Reading the interface of a minibinder, change by change

The starting design is a helical minibinder of 93 residues that rests its first and third helices against a putative Se/S carrier protein-like domain-containing protein from Bacillota.

Target sequence, possibly one domain of the full protein: MPSQYYFVFASKSQAIYMESQFRKNGLNLELKPTPSKLGKSCSYSLVSHGEVADIKRIRDQILSSKMSLKGVFQAVKTGQHTNFKKVF

Starting binder: GSSKEEKSFSKRLKKVFKILDQIMDIVDKDDGSDPKNIKKAEKLIQILAKEFKEAKRNKDYELIKEFKNLFDAFRRSFKNSDIKELLMKILKL

Folding the sequences together gives this model.
């Protein structure tokens, strides 16, 4: 039952760049507008399912590329609502 | 290794990301129908072309490589054919 994680970027162009770099390396992340619950609009996120160890590895790759990552958030379902928990 | 070169590279690349974000803001608001917004995007793309020329003049091969990676990523992401064509025309080498 893999959890869903949002890598929230400060910059739309940085999110686009990282999505492309990951895809070239065989990792397909979904590029989405950042949900409003995670802050003000006008930013993009990469979305992945996986275990925390895999998510940490992805975050480390983003940071090693000198990108401005606002945080990594786990999507948590409570009834009919999706909430977010910052994990990094 | 030199952390001064890493800071300079990060600063220059950050400028390029900022300009690309401004272009995206225009594209998100204008589906290519407003000539005023196309002209704004054209002006920003000219600034990108100048940054790319400067990187080539300075033989900054790491930055040149990153520019090419960025342009390739944006080529796949843009759906607006006018902005996409303009970006590719100015940034072709």

On the binder's first helix, Asp21 hydrogen-bonds to target Ser11 and Ser13 and to the backbone of target Lys12 and Ser13, where a target helix begins. Binder Phe17, Leu20 and Met24 pack around this spot, while binder Asp25 and Asp28 form salt bridges with target Lys12. From the third helix, binder Glu66 and Leu70 meet target Tyr17, and binder Phe74 lies against target Ser13 and Ile16.

Nothing here is measured in a lab: both the structures and the effects of the changes are computed. Each mutant alters the current lead, meaning the best binder so far.

Mutant 1. May I ask whether changing Glu6 to Gln and Phe74 to Trp is bad news for binding? Prediction: No, neither good nor bad. Position 6, on the first helix, has no lasting contact with the target in either form. On the third helix, Phe74 packs against target Ser13 and Ile16, whereas the larger Trp only grazes that isoleucine, so the extra ring adds no packing. The starting design remains the current lead.

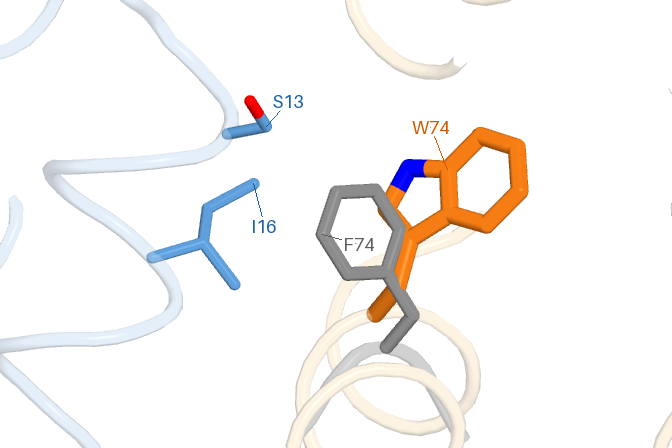
Phe74 to Trp beside target Ser13 and Ile16, with the old side chain in gray, the new one in orange and target residues in blue. In every panel, a dashed line is a polar contact in that particular model; the description keeps to bonds found in a majority of the models.

Mutant 2. If you try Ala73 to Lys, what do you anticipate for binding? Prediction: A decline. Ala73, on the third helix, sits lightly against target Ile16, Tyr17 and Ser20. Lys packs against target Ile16 and Ser20 but brings its positive charge near target Arg23, which binder Arg76 no longer approaches. Repulsion or crowding may outweigh the added packing, and Ala73 stays.

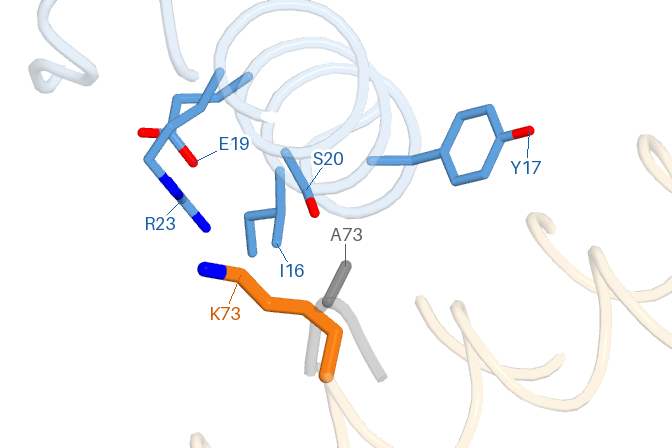
Ala73 to Lys among target Ile16, Tyr17, Glu19, Ser20 and Arg23.

Mutant 3. Should you worry that Glu6 to Ser with Asn69 to Arg might wreck binding? Prediction: No, the pair seems to leave it alone. Neither residue at position 6 engages the target steadily. Asn69, on the third helix, brushes target Tyr17, Gln21 and Lys24, and Arg brushes only the first two. Such faint contacts probably leave little at stake. Neither change is kept.

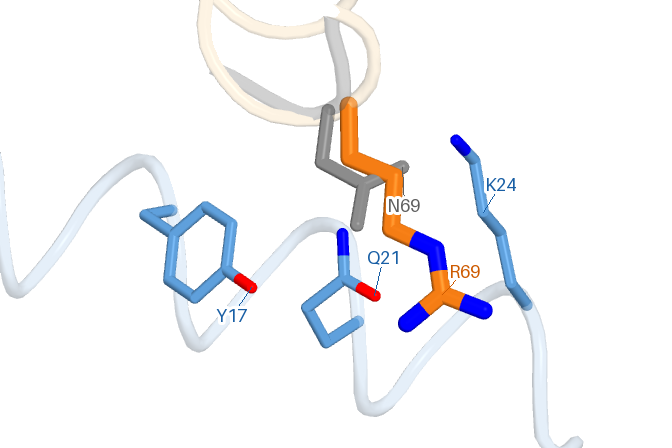
Asn69 to Arg near target Tyr17, Gln21 and Lys24.

Mutant 4. Would you label Phe17 to Glu with Asp21 to Val a gain, a loss or neutral for binding? Prediction: A large loss. The mutant cannot be placed reliably on the target, so only the old contacts offer clues. Phe17 lies against target Ser13, Gln14, Tyr17 and Met67, a job poorly suited to a charged Glu, and Val cannot make the side-chain hydrogen bonds of Asp21. Either change could be responsible, and both are dropped.

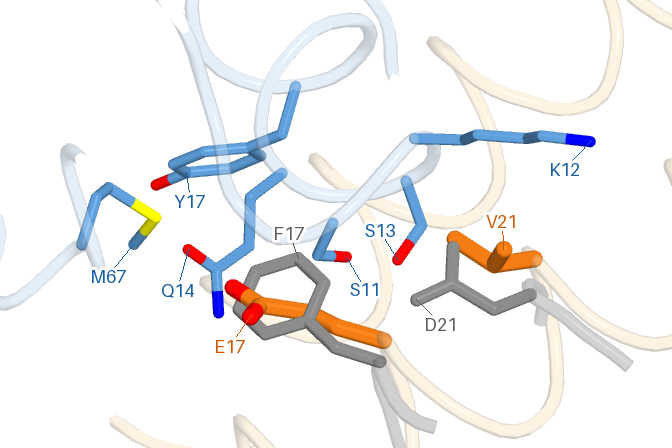
Phe17 to Glu and Asp21 to Val, laid onto the earlier design's pose, with target Ser11, Lys12, Ser13, Gln14, Tyr17 and Met67.

Mutant 5. Is binding gained or reduced with Asp21 to Tyr and Asn69 to Leu? Prediction: Greatly reduced. No dependable bound arrangement emerges. Tyr puts a bulky ring where a compact carboxylate bonds to target Ser11, Lys12 and Ser13. Since position 69 makes only faint contact and tolerates Arg, losing Asp21 is the likelier cause, though it is not tested alone. The current lead stands.

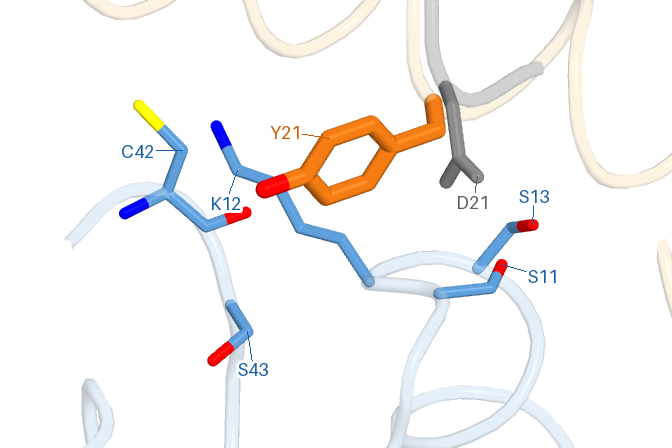
Asp21 to Tyr, laid onto the earlier design's pose, with target Ser11, Lys12, Ser13, Cys42 and Ser43.

Mutant 6. Is Phe74 to Val bad news for binding? Prediction: No, it is good news. Val keeps the packing against target Ser13 and gives up that against target Ile16, while binder Met24 now also reaches target Ser13. The compact side chain may let its neighbors settle differently, but size alone cannot be the explanation, because the Trp74 mutant does no worse than Phe. Val74 is carried into the new lead.

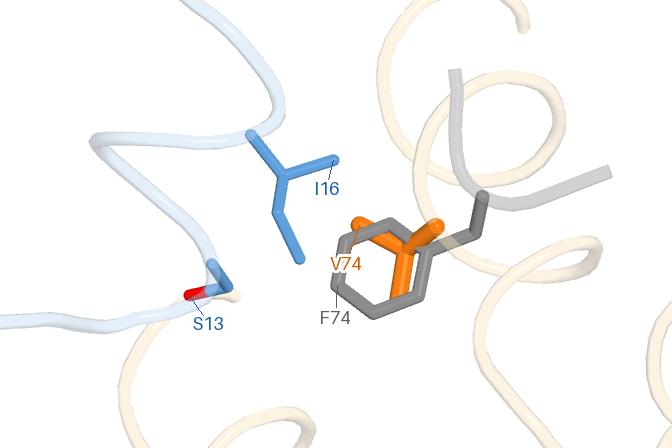
Phe74 to Val beside target Ser13 and Ile16.

Mutant 7. What would you anticipate from Asp21 to Ser together with Glu66 to Gln? Prediction: A steep decline. The binder's position on the target becomes uncertain. Ser is shorter than Asp and uncharged, so it probably cannot sustain the hydrogen bonds to target Ser11 and Ser13. Gln could in principle keep the bond that Glu66 makes to target Tyr17, but the two effects cannot be separated. Both changes are discarded.

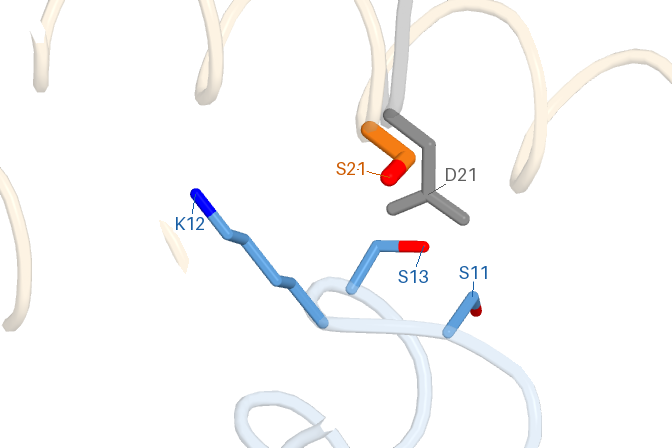
Asp21 to Ser with target Ser11, Lys12 and Ser13.

Mutant 8. Is there reason to fear that Met24 to Leu with Ser77 to Lys might spoil binding? Prediction: No, the pair should enhance it. Leu24 covers target Lys12, Ser13 and Ile16 just as Met does, with a less flexible side chain. At the end of the third helix, Ser77 only skims target Ile16, whereas the long Lys packs against target Ile16 and Leu31. Binder Asp28 also gains a hydrogen bond to target Tyr44. Either change may supply the benefit, and both join Val74 in the current lead.

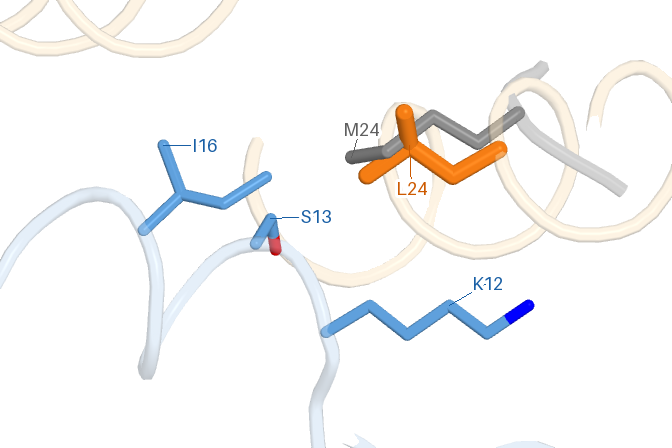
Met24 to Leu with target Lys12, Ser13 and Ile16.

Mutant 9. Gain, loss or neutral: which label fits Leu24 to Phe with Ala73 to Trp? Prediction: A large loss. In the current lead, both positions pack against target Ile16, and Leu24 also meets target Lys12 and Ser13. Two aromatic rings may overfill this shared space, although the mutant yields no trustworthy complex in which to check. Leu24 and Ala73 stay.

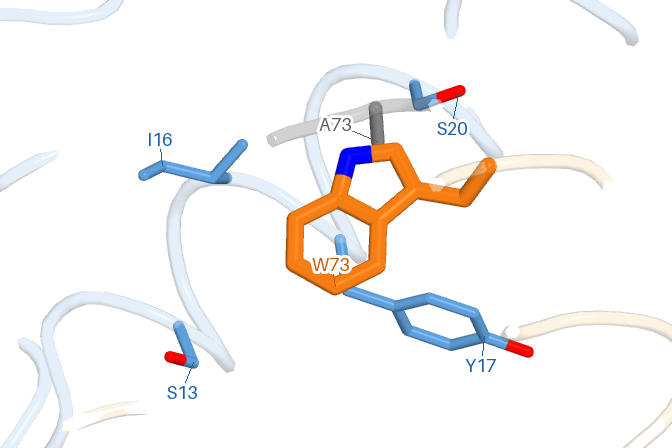
Ala73 to Trp among target Ser13, Ile16, Tyr17 and Ser20.

Mutant 10. Does binding rise or fall with Leu20 to Ala and Lys77 to Pro? Prediction: It falls. Leu20 packs against target Ser13, which Ala hardly reaches. Pro77 loses the hold on target Ile16 and Leu31, and proline can also distort a helix. Binder Asn69 trades its hydrogen bond to target Lys24 for packing against target Tyr17. Thinner packing at the changed positions is a plausible cause, and neither change is kept.

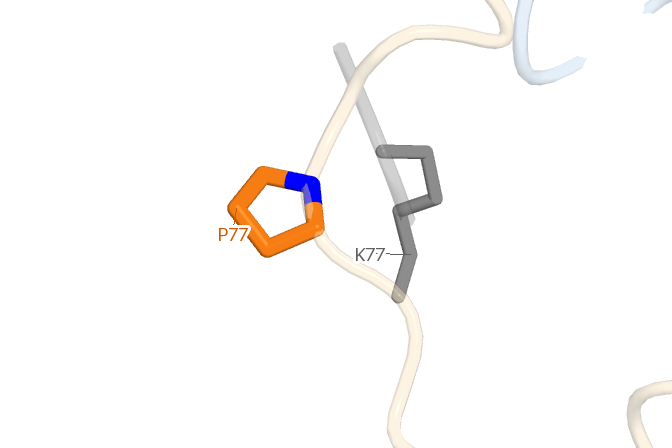
Lys77 to Pro, with the old binder laid onto the new pose and no target residue near enough to draw.

Mutant 11. May I ask whether Asp21 to Glu with Val74 to Thr is bad news for binding? Prediction: Yes, very bad news. The contacts do not explain it. Glu21 keeps the hydrogen bonds of Asp and adds packing against target Lys12, while Thr74, like Val in the current lead, only grazes target Ile16. The longer acid might be strained, or the Thr hydroxyl poorly accommodated. The current lead is unchanged.

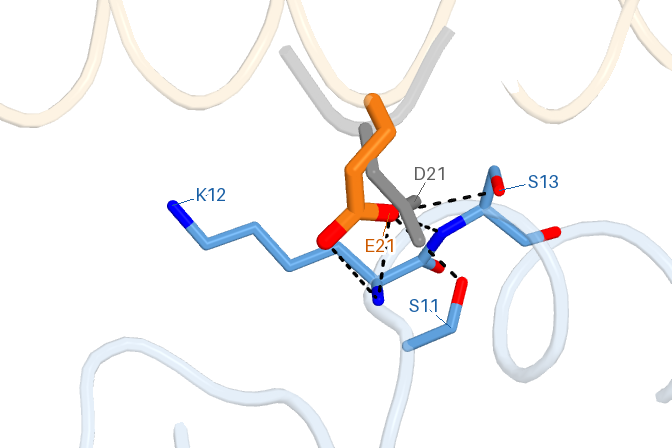
Asp21 to Glu with target Ser11, Lys12 and Ser13.

Mutant 12. If you try Asp25 to Gly, what outcome do you expect? Prediction: A decline in binding. Asp25 forms a salt bridge with target Lys12, and Gly, having no side chain, makes only glancing contact there. The lost charge pairing is a likely reason, though glycine may also loosen the first helix. Asp25 is retained.

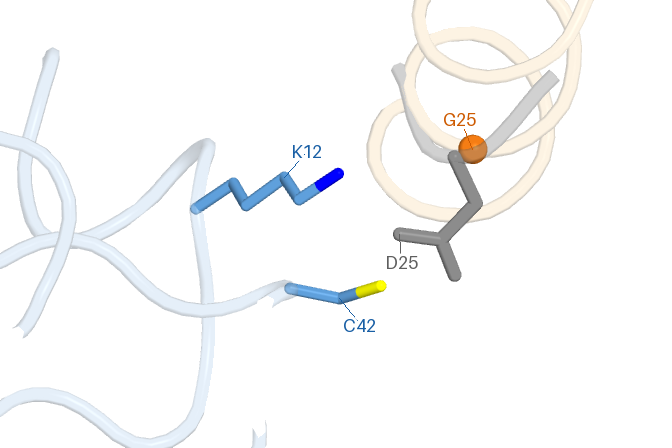
Asp25 to Gly near target Lys12 and Cys42.

Mutant 13. Should you worry about what Ala73 to His and Lys77 to Leu do to binding? Prediction: Yes, it is expected to worsen sharply. Both positions still pack against target Ile16. His73 adds a hydrogen bond to target Glu19, and Leu77 exchanges target Leu31 for target Tyr44. Elsewhere, binder Glu66 gives up its bond to target Tyr17 for a salt bridge with target Lys24, which loses its bond to binder Asn69 and now has the like charge of binder Lys65 nearby. This reshuffling suggests that the third helix sits less favorably. Both changes are dropped.

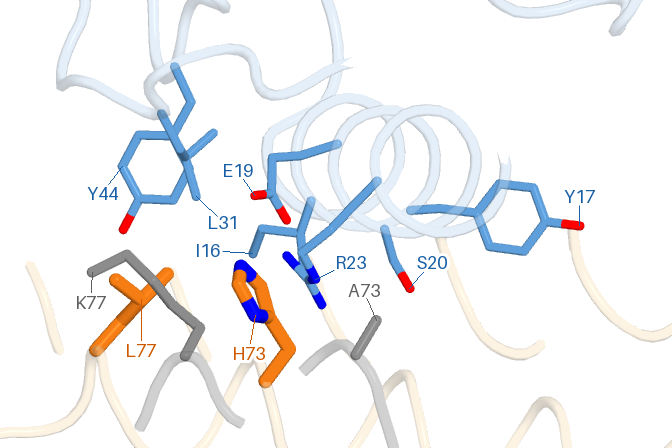
Ala73 to His and Lys77 to Leu, with target residues including Ile16, Glu19, Leu31 and Tyr44.

Mutant 14. Would you call Asp21 to Glu with Asp28 to Glu a gain, a loss or neutral? Prediction: A large loss. Glu28 preserves the salt bridge to target Lys12 and the hydrogen bond to target Tyr44, and packs against both. Glu21 still bonds to target Ser11 and the nearby backbone but misses the side chain of target Ser13. Both mutants carrying Glu21 fare badly, suggesting that length matters here as well as charge, though neither isolates it. Both aspartates stay.

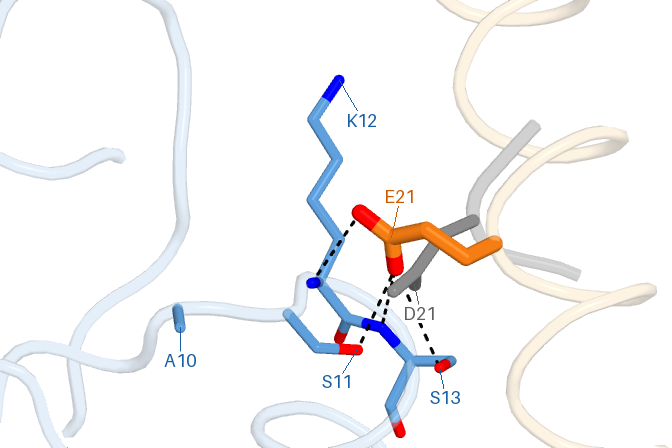
Asp21 to Glu with target Ala10, Ser11, Lys12 and Ser13.

Mutant 15. Is binding gained or reduced with Glu66 to Val and Phe78 to Leu? Prediction: Gained. Glu66 hydrogen-bonds to target Tyr17, whereas Val packs against it, and a nonpolar neighbor may suit that aromatic ring. Position 78 lies in a loop and has no persistent target contact either way, though it could act through the binder's fold. The credit cannot be divided, and both changes enter the current lead.

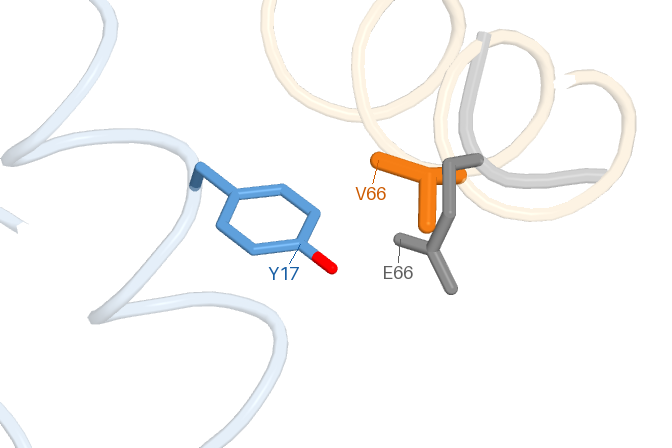
Glu66 to Val beside target Tyr17.

Mutant 16. Is Lys18 to Arg bad news for binding? Prediction: No, neither good nor bad. Although position 18 is on the first helix, neither side chain holds a contact with the target, and the positive charge is preserved. The current lead keeps Lys18.

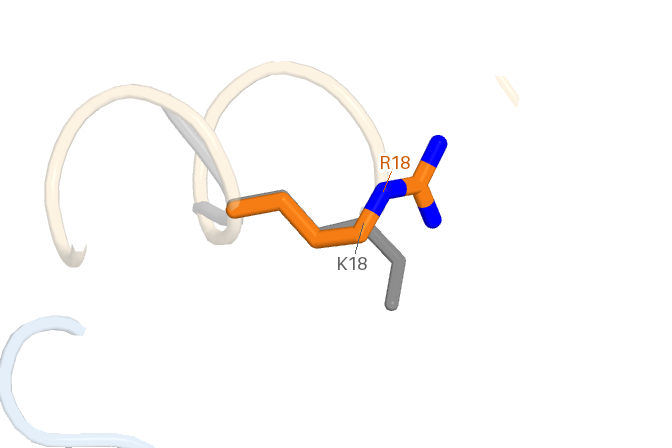
Lys18 to Arg, with no target residue near enough to draw.

Mutant 17. What do you anticipate for binding from Gln46 to Ala with Leu70 to Ile? Prediction: Essentially no change. Position 46, on the second helix, stays out of the interface. Ile70 packs against target Tyr17 as Leu does, although binder Val66 loses its contact with that tyrosine. The two similar hydrophobic residues appear to serve about equally well, and neither change is adopted.

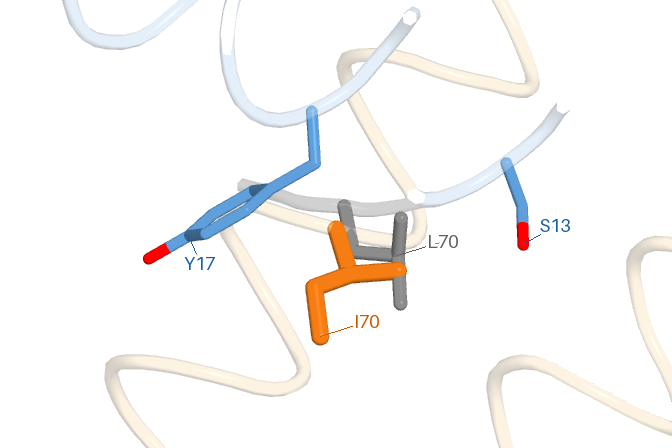
Leu70 to Ile with target Ser13 and Tyr17.

Mutant 18. Should you fear that Asn69 to Asp might wreck binding? Prediction: No, it seems to leave binding alone. The hydrogen bond to target Lys24 becomes a salt bridge. Charge pairs at the edge of an interface compete with water, which may be why this one brings no clear advantage. Asn69 stays.

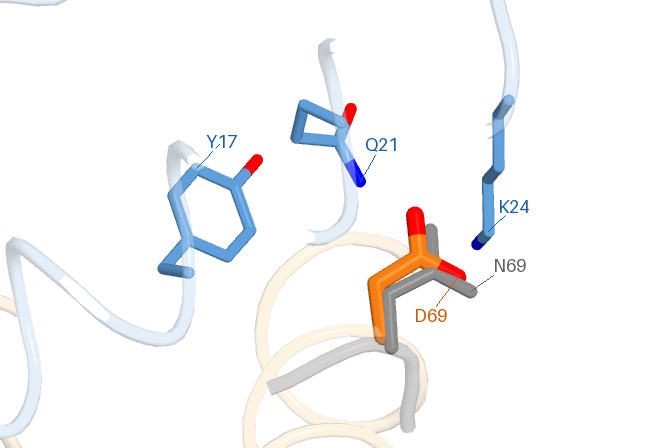
Asn69 to Asp near target Tyr17, Gln21 and Lys24.

The best design overall carries Met24 to Leu, Glu66 to Val, Phe74 to Val, Ser77 to Lys and Phe78 to Leu. It is predicted to bind far better than the starting design, and its interface is modelled with confidence.

Final binder: GSSKEEKSFSKRLKKVFKILDQILDIVDKDDGSDPKNIKKAEKLIQILAKEFKEAKRNKDYELIKVFKNLFDAVRRKLKNSDIKELLMKILKL

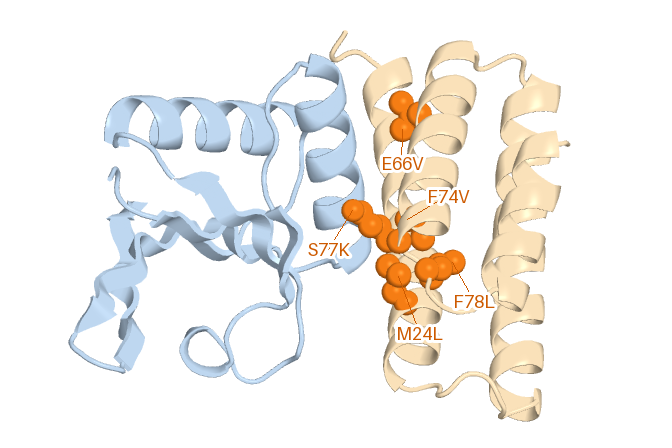
The whole final complex, with the target in pale blue, the binder in pale orange and side chains that differ from the start as orange spheres.

What does this target want from a binder? On the first helix, the predictions favor Asp21, a short acid that bonds to target Ser11, Ser13 and the adjoining backbone. Every mutant replacing it fares far worse, although each also carries a second change. Around it they favor hydrophobic packing from binder Phe17, Leu20 and Leu24, and acids at binder positions 25 and 28 facing target Lys12, with the evidence most direct for Asp25.

On the third helix, the predictions favor a small Ala73, a compact Val74 and aliphatic side chains at 66 and 70 beside target Tyr17. Binder Lys77 reaches target Ile16 and Leu31 and, in the final design, pairs with target Glu19 despite lying near target Arg23. Support for binder Leu24, Val66 and Lys77 comes only from paired changes. Binder positions 6, 18, 46 and 69 tolerate the replacements tried, though Glu6 forms a salt bridge with target Lys66 in the final complex.

The predictions argue against replacing binder Asp21, even with Glu, putting a large side chain at 73, or trading Asp25 for Gly. Less directly, they also discourage a charge at binder position 17, a shortened side chain at 20, an aromatic ring at 24 and proline at 77.